# A nanobody against a bacterial phosphopantetheine-binding protein

The target is a bacterial phosphopantetheine-binding protein, or possibly one domain of it. The site of interest spans short helices and neighbouring loops, with a mix of hydrophobic and charged side chains.

Target sequence: MAVTANDVLELMKEAGIKASVVASLKNDVPLLSQGMDSLDIPIVAAAVEAKYGVKLSSAQSSQLKTINDLAAFLSK

Starting nanobody (VHH): QVQLQESGGGLVQPGGSLRLSCAASGTIFGDSATGWYRQAPGKERELVASITSLGVLWYAESVEGRFTISRDNVKNTLYLQMNSLKPEDTAMYYCRDKETKSWGQGTQVTVSS

Folding the sequences together gives this model.
């Protein structure tokens, strides 16, 4: 099942990240480089686990830096 | 207005342990993501551990397995248990709640023989 960048963006909004922040995100730019709060990373990780049943380790969280990276990981 | 007070730092030898505390007023830690940051001399401040409002834990790779973040919602206090301390853990440690825009004074942790 393919997970798209838009699916990830919608998940972030459902998890409680402000829609204005999500709307400004570029899919191939590291999230922390484009103004996302570092405390939002664990929030996204929790939402991924809840929706896709995939637990992101701290190592995976540091390696999956962009929306595109995460969508590709989840599409496996 | 949220106010956070870090404490529990000190000087310890390598392999030692410290427990940091963060007391909050004006917010309830269980209502937002919270975490511990550190800033070593000459380095940028980095997130080392966090806990979400849902209780999901996150640790930086450099501290995973050695540090444990916890939250006591009755006392409204965030903790960081630091075990097996190394010289590279030497830094000023800060707690932060996602709604807080400014940094506090921090608590110094120094790991030196």
């Amino acid at each position: 099942m393919a997970v798209t960048a838009n699916d990830v963006l919608e998940l972030m909004k459902e998890a409680g990240i402000k829609a204005s922040v999500v709307a400004s995100l570029k899919n191939d730019v590291p999230l922390l480089s484009q103004g996302m709060d570092s405390l939002d990373i664990p929030i996204v990780a929790a939402a991924v686990e809840a929706k896709y049943g995939v637990k992101l380790s701290s190592a995976q969280s540091s390696q999956l830096k962009t929306i595109n990276d995460l969508a590709a990981f989840l599409s496996k | 207005q949220v106010q956070l007070q870090e404490s529990g730092g000190g000087l310890v030898q390598p392999g030692g342990s410290l427990r940091l505390s963060c007391a909050a007023s004006g917010t309830i830690f269980g209502d937002s993501a919270t975490g511990w940051y550190r800033q070593a001399p000459g380095k940028e401040r980095e997130l080392v551990a966090s806990i979400t409002s849902l209780g999901v834990l996150w640790y930086a790779e450099s501290v995973e397995g050695r540090f444990t973040i916890s939250r006591d919602n009755v006392k409204n206090t965030l903790y960081l248990q630091m075990n097996s301390l190394k010289p590279e853990d030497t830094a000023m440690y800060y707690c932060r709640d996602k709604e807080t825009k400014s940094w506090g004074q921090g608590t110094q942790v120094t790991v030196s023989s």

All structures and outcomes here are computed rather than measured, with each effect judged by comparing predicted interfaces. Residues are numbered sequentially along each chain, without an antibody numbering scheme. Every swap is in the binder, and the starting nanobody serves as the first working design.

## The CDR surface

Round 1 makes A33I and G35S in CDR1, and the variant is expected to be a weaker binder. Both swaps add bulk, but neither this variant nor the start can be placed reliably on the target, so no contact explains the loss.

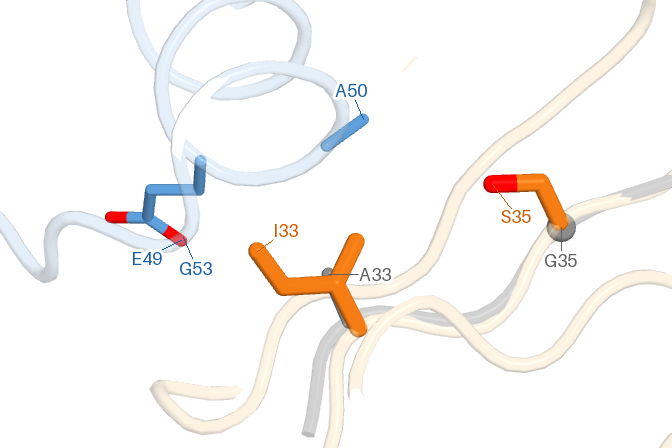
A33I and G35S near target E49, A50 and G53, with the old binder laid onto the new pose, old side chains in gray, new ones in orange and target residues in blue. Only one of the repeated predictions is pictured each time, with dashes for its possible hydrogen bonds; the text goes by what most predictions agree on, which may be fewer bonds.

Round 2 combines G35H in CDR1 with S50F, V56W and Y59S in CDR2, leaving predicted binding about the same. Even with the new aromatic rings, the nanobody's position remains uncertain, and the swaps are set aside.

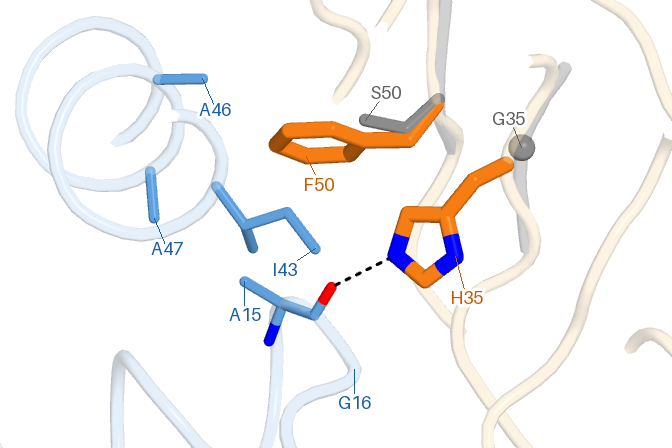
G35H and S50F near target A15, G16, I43, A46 and A47, with the old binder laid onto the new pose.

Round 3 tries T34V in CDR1, V56I in CDR2 and K98G in CDR3, and expected binding is essentially unchanged. Contacts can now be read: binder I56 rests against target A15, while binder V34 and G98 graze target L39, and G98 also brushes target D37. These mostly light contacts bring no clear gain, so the start remains the working design.

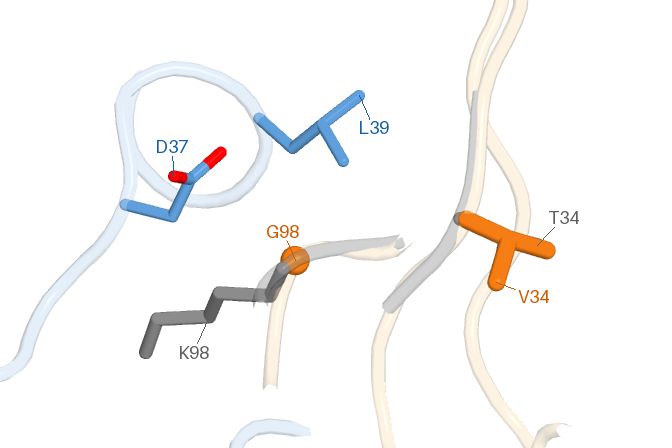
K98G and T34V near target D37 and L39, with the old binder laid onto the new pose.

Round 4, with Y59H in CDR2 and R96G and D97F in CDR3, is expected to give a weaker binder. CDR3 loses a positive and a negative charge, but without a dependable pose the cause stays open.

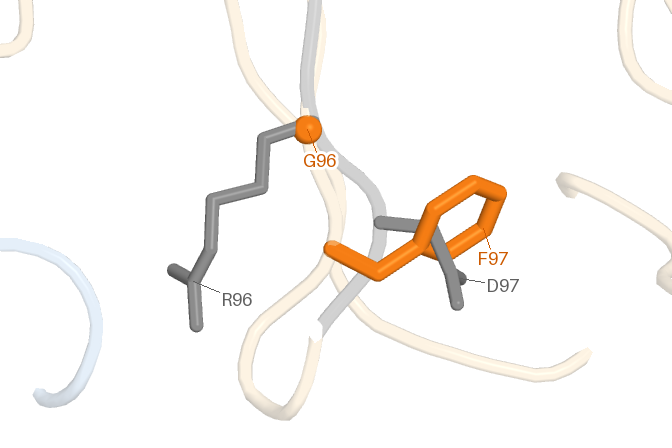
R96G and D97F, with the old binder laid onto the new pose and no target residue close enough to draw.

Round 5 brings G35S in CDR1 together with S50R and V56M in CDR2, and a weaker binder is again expected. The longer side chains yield no settled placement to interpret, and nothing carries forward.

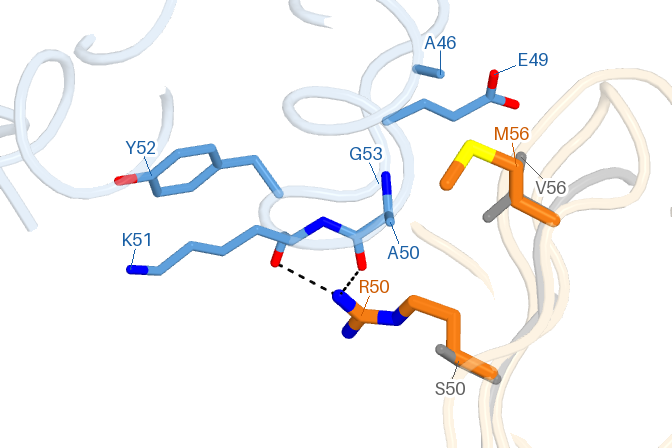
S50R and V56M near target A46, E49, A50 and Y52, with the old binder laid onto the new pose.

## CDR2 and CDR3 around target A15 and D37

Round 6 pairs T52S in CDR2 with K98S in CDR3, and the result is expected to be a far stronger binder. The nanobody now has a defined pose. Its S52 hydrogen-bonds to the backbone of target A15 and sits against target I43, while its S98 fits against target D37 and L39. Smaller side chains may let both loops approach more closely, though neither swap can be credited alone. Both enter the working design.

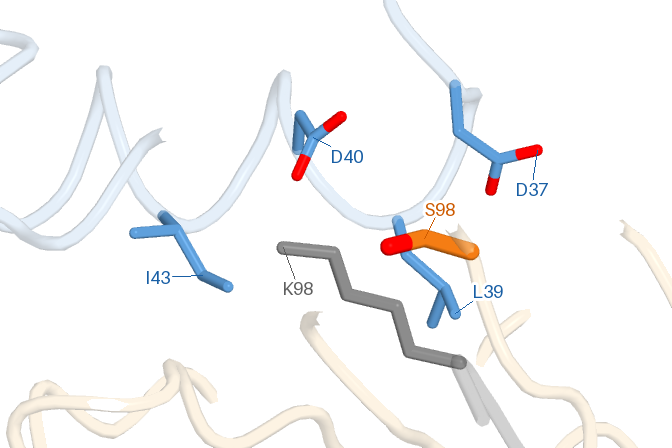
K98S beside target D37, L39, D40 and I43.

Round 7 makes A33T in CDR1, L54S in CDR2, and D97F and E99R in CDR3, for what is expected to be a stronger binder. Where binder A33 only skimmed the surface, T33 lies against target L39 and I43 and hydrogen-bonds to target D40, a mixed patch suited to threonine's methyl and hydroxyl. Binder S54 trades leucine's packing for hydrogen bonds to the backbone of target E14, A15 and G16. Binder F97, like the aspartate before it, only grazes target L39.

There are apparent costs. Binder E99 had a salt bridge with target K18, whereas R99 puts a like charge against it, though it gains a backbone hydrogen bond to target D37. Binder Y37 loses its hydrogen bond to target S38, and binder K101 its salt bridge to target D37. The new contacts presumably outweigh these losses, and all four swaps are kept.

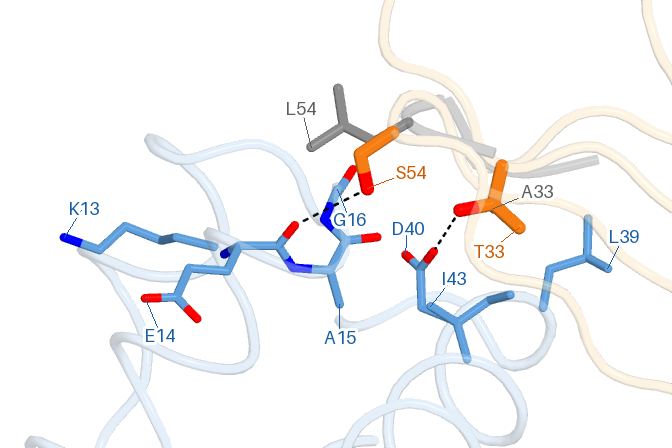
L54S and A33T with target E14, A15, G16, L39, D40 and I43.

## The loops around target L39

Round 8 introduces D31T and T34L in CDR1, V56T in CDR2 and S98W in CDR3, and a far weaker binder is expected. In the working design, D31 leans on target K18, V56 on target A15 and I43, and S98 on target D37 and L39. The variant has no reliable pose. Tryptophan may overfill the space at binder position 98, but the other swaps could share the blame.

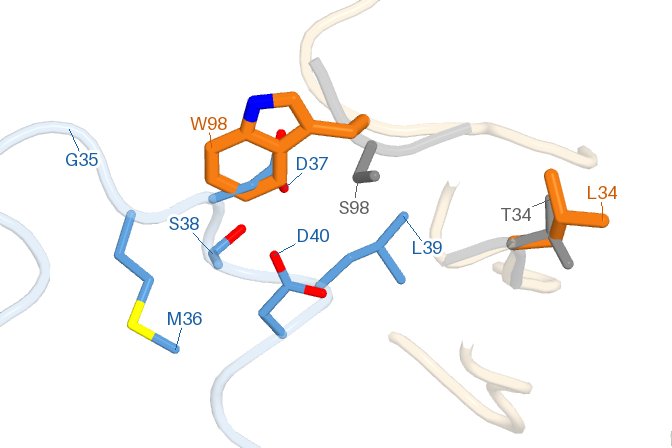
S98W and T34L near target D37, S38, L39 and D40, with the variant laid onto the earlier design's pose.

With T33H and T34D in CDR1, round 9 is expected to produce a much weaker binder. The pose becomes uncertain. Histidine may not fit where binder T33 meets target L39, D40 and I43, and the added aspartate may be unwelcome near this acidic stretch.

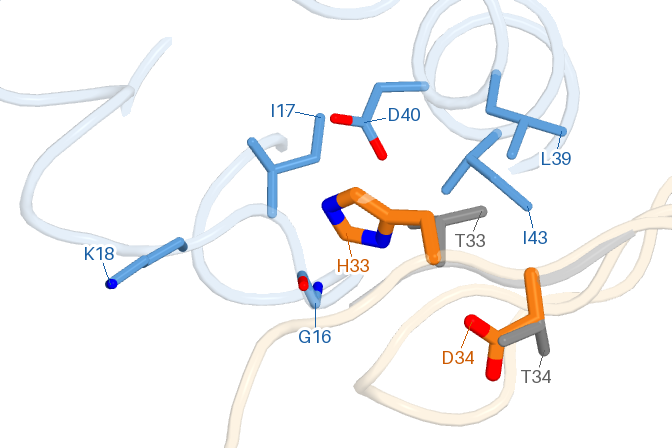
T33H and T34D near target K18, L39, D40 and I43, with the variant laid onto the earlier design's pose.

Round 10 tests S54L in CDR2 and R96F in CDR3, and predicted binding is far weaker. Leucine lacks the hydroxyl that binder S54 offers the target backbone, and phenylalanine cannot keep binder R96's salt bridge to target D37. Either loss could help explain why no clear pose survives. The working design is still that of round 7.

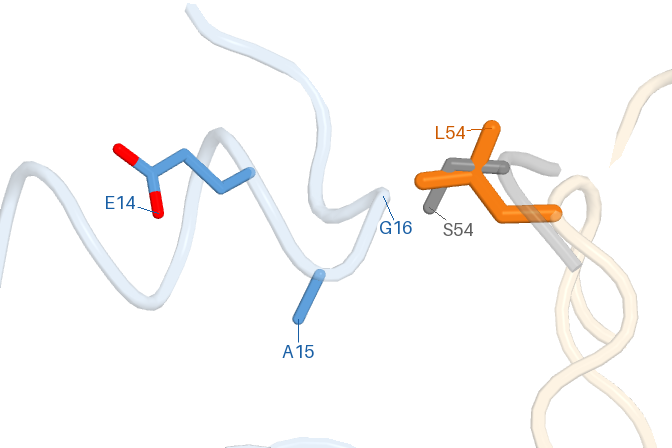
S54L beside target E14, A15 and G16.

Round 11 makes T34W in CDR1 and K101N in CDR3, and this variant is expected to be a stronger binder. Binder T34 only brushed target L39, and neither new residue touches the target consistently, so contacts do not explain the gain. An effect on loop shape is possible. Both swaps carry forward.

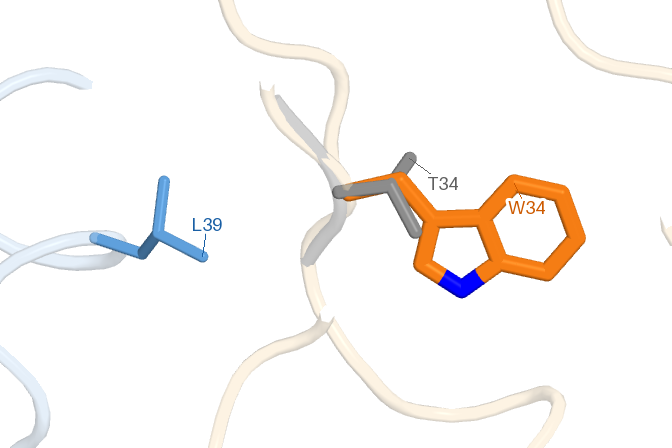
T34W near target L39.

## CDR2 and the CDR3 contact at target D40

Round 12 rewrites CDR2 with S52D, S53R, S54L and V56I, and the expectation is a far weaker binder. Binder R53 keeps the hydrogen bond to the backbone of target G16, and binder I56 covers target A15 and I43 as valine does. Binder D52 and L54 still touch the target but lose the serines' hydrogen bonds to its backbone, which is the likeliest cause.

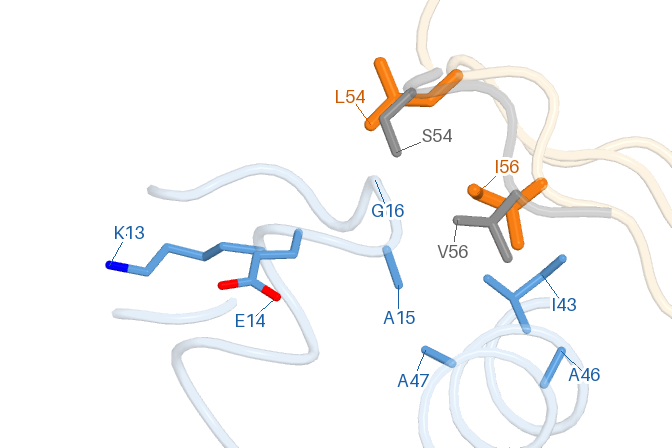
V56I and S54L with target E14, A15, G16, I43, A46 and A47.

Round 13 combines S54Y and L57P in CDR2 with F97D and S98K in CDR3, and is expected to give a much weaker binder. Binder K98 gains a salt bridge to target D40, and binder Y37 regains its hydrogen bond to target S38. However, the pose shifts, and binder positions 54, 57 and 97 have no lasting contact. Binder D31 also leaves target K18, and binder T33 loses target D40 and I43. The new salt bridge seems a poor exchange for the original fit.

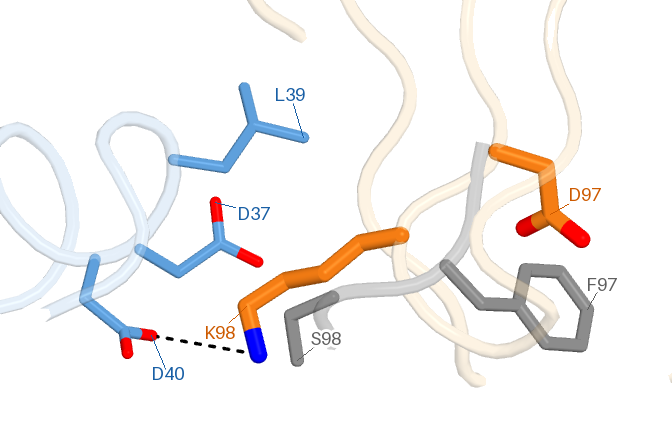
S98K and F97D with target D37, L39 and D40.

In round 14, V56Y in CDR2 and S98R in CDR3 make predicted binding far weaker. Binder Y56 extends valine's contacts to target A46 and A47, and binder R98 forms a salt bridge with target D40. Yet position 98 no longer rests on target L39, and binder T33 comes away from target I43. The larger residues may prop the surfaces apart, and relief of the like-charge pairing between binder R99 and target K18 does not compensate.

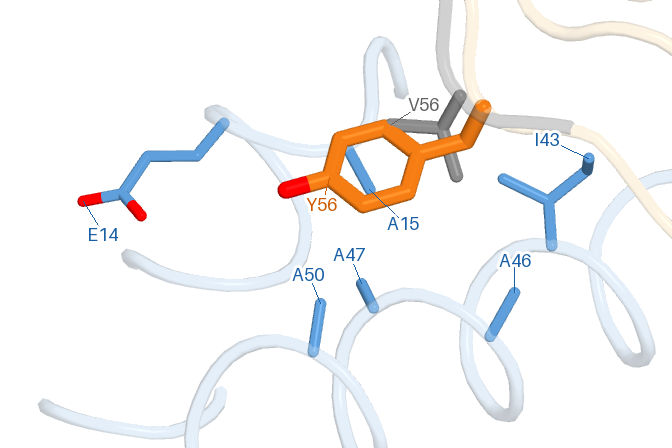
V56Y with target A15, I43, A46 and A47.

Round 15 tries S54Q in CDR2 and F97H in CDR3, and a weaker binder is expected. Binder H97 grazes target L39 just as phenylalanine does. Binder Q54 lies against target A15 and G16 without serine's hydrogen bonds, suggesting that length matters here as well as polarity. The round 11 design stays in place.

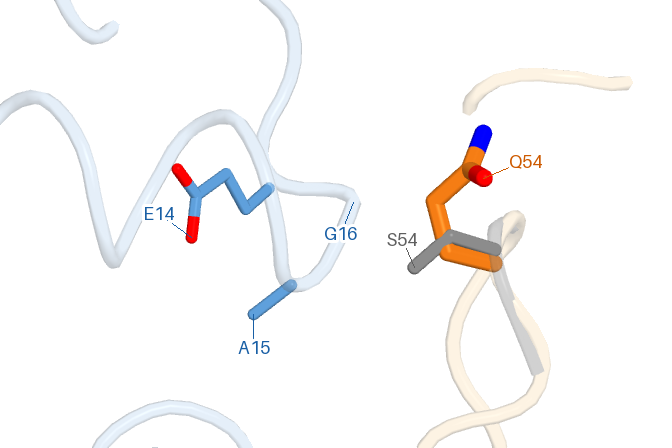
S54Q beside target E14, A15 and G16.

## CDR1 and the rim of the interface

Round 16 changes CDR1 with F29L, G30I and S32H, giving what is expected to be a stronger binder. None of these positions holds a stable target contact before or after, so any explanation, such as better support for the neighbouring binder residues D31 and T33, is conjecture. All three join the working design.

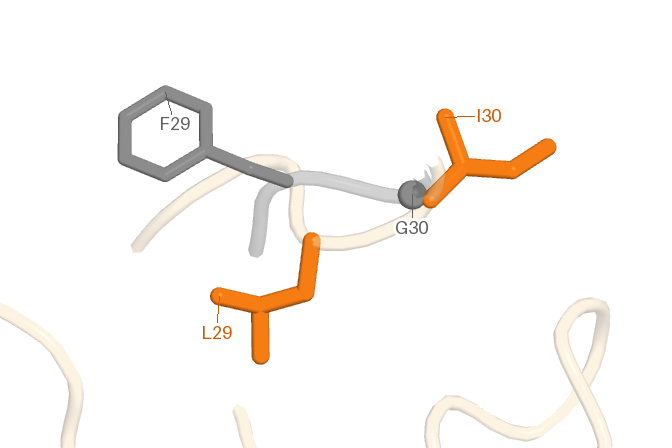
F29L and G30I, with no target residue close enough to draw.

Round 17 makes D31G in CDR1, S54G and L57Q in CDR2, and F97N in CDR3, and the variant is expected to be a far weaker binder. The glycines give up binder D31's salt bridge to target K18 and binder S54's hydrogen bonds, and may also loosen the loops. Binder R99 loses its hold on target K18 and D37, although binder R96 gains a hydrogen bond to target S38. Binder positions 57 and 97 remain marginal contacts.

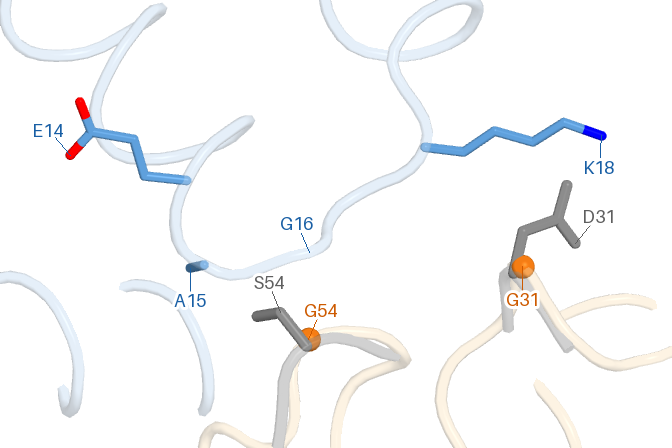
S54G and D31G with target E14, A15, G16 and K18.

Round 18 pairs W58F in CDR2 with S98F in CDR3, and expected binding is much weaker. The variant cannot be placed with confidence. A smaller ring may cover target P42 less well than binder W58 does, and phenylalanine at binder position 98 may crowd target D37 and L39. Neither swap is kept.

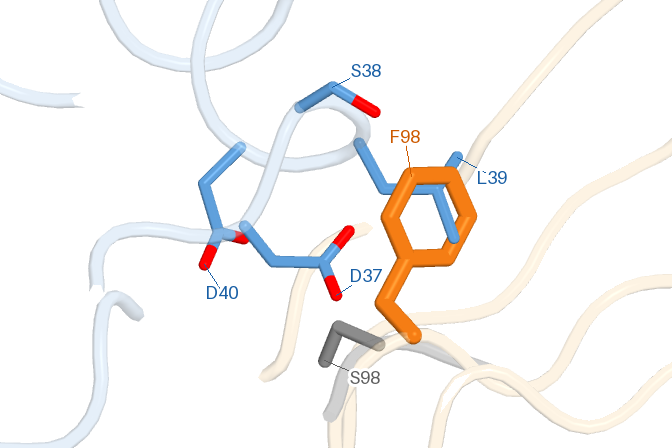
S98F near target D37, S38, L39 and D40, with the variant laid onto the earlier design's pose.

## The whole interface

The best design is that of round 16, carrying F29L, G30I, S32H, A33T, T34W, T52S, L54S, D97F, K98S, E99R and K101N. Its interface is confidently predicted, and it is expected to be a far stronger binder than the start.

Final sequence: QVQLQESGGGLVQPGGSLRLSCAASGTILIDHTWGWYRQAPGKERELVASISSSGVLWYAESVEGRFTISRDNVKNTLYLQMNSLKPEDTAMYYCRFSRTNSWGQGTQVTVSS

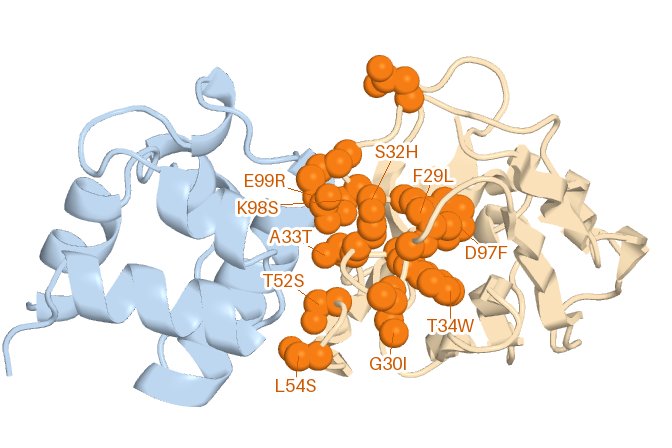
The final complex, with the target in pale blue, the binder in pale orange and side chains that differ from the start as orange spheres.

Because swaps always come in groups, preferences at single positions are inferences. The predictions favor short hydroxyl side chains in CDR2, where binder S52, S53 and S54 hydrogen-bond to the target backbone from E14 to G16. They also favor close cover of target L39, P42 and I43, supplied by binder T33, V56 and W58 and by framework Y37 and L47, with T33 also bonding to target D40.

Around this core, the favored design pairs binder R96 with target D37 and binder D31 with target K18, and keeps a small serine at binder position 98. It tolerates binder R99 beside target K18, and its gains also include swaps with no direct contact, mostly in CDR1.

The predictions argue against long or aromatic residues at binder position 98, even when they add a salt bridge. They also disfavor replacing binder S54, or removing the charge of binder D31 or R96. Overall, they favor a close fit, with small polar residues against the target's backbone and hydrophobic ones over its exposed helix.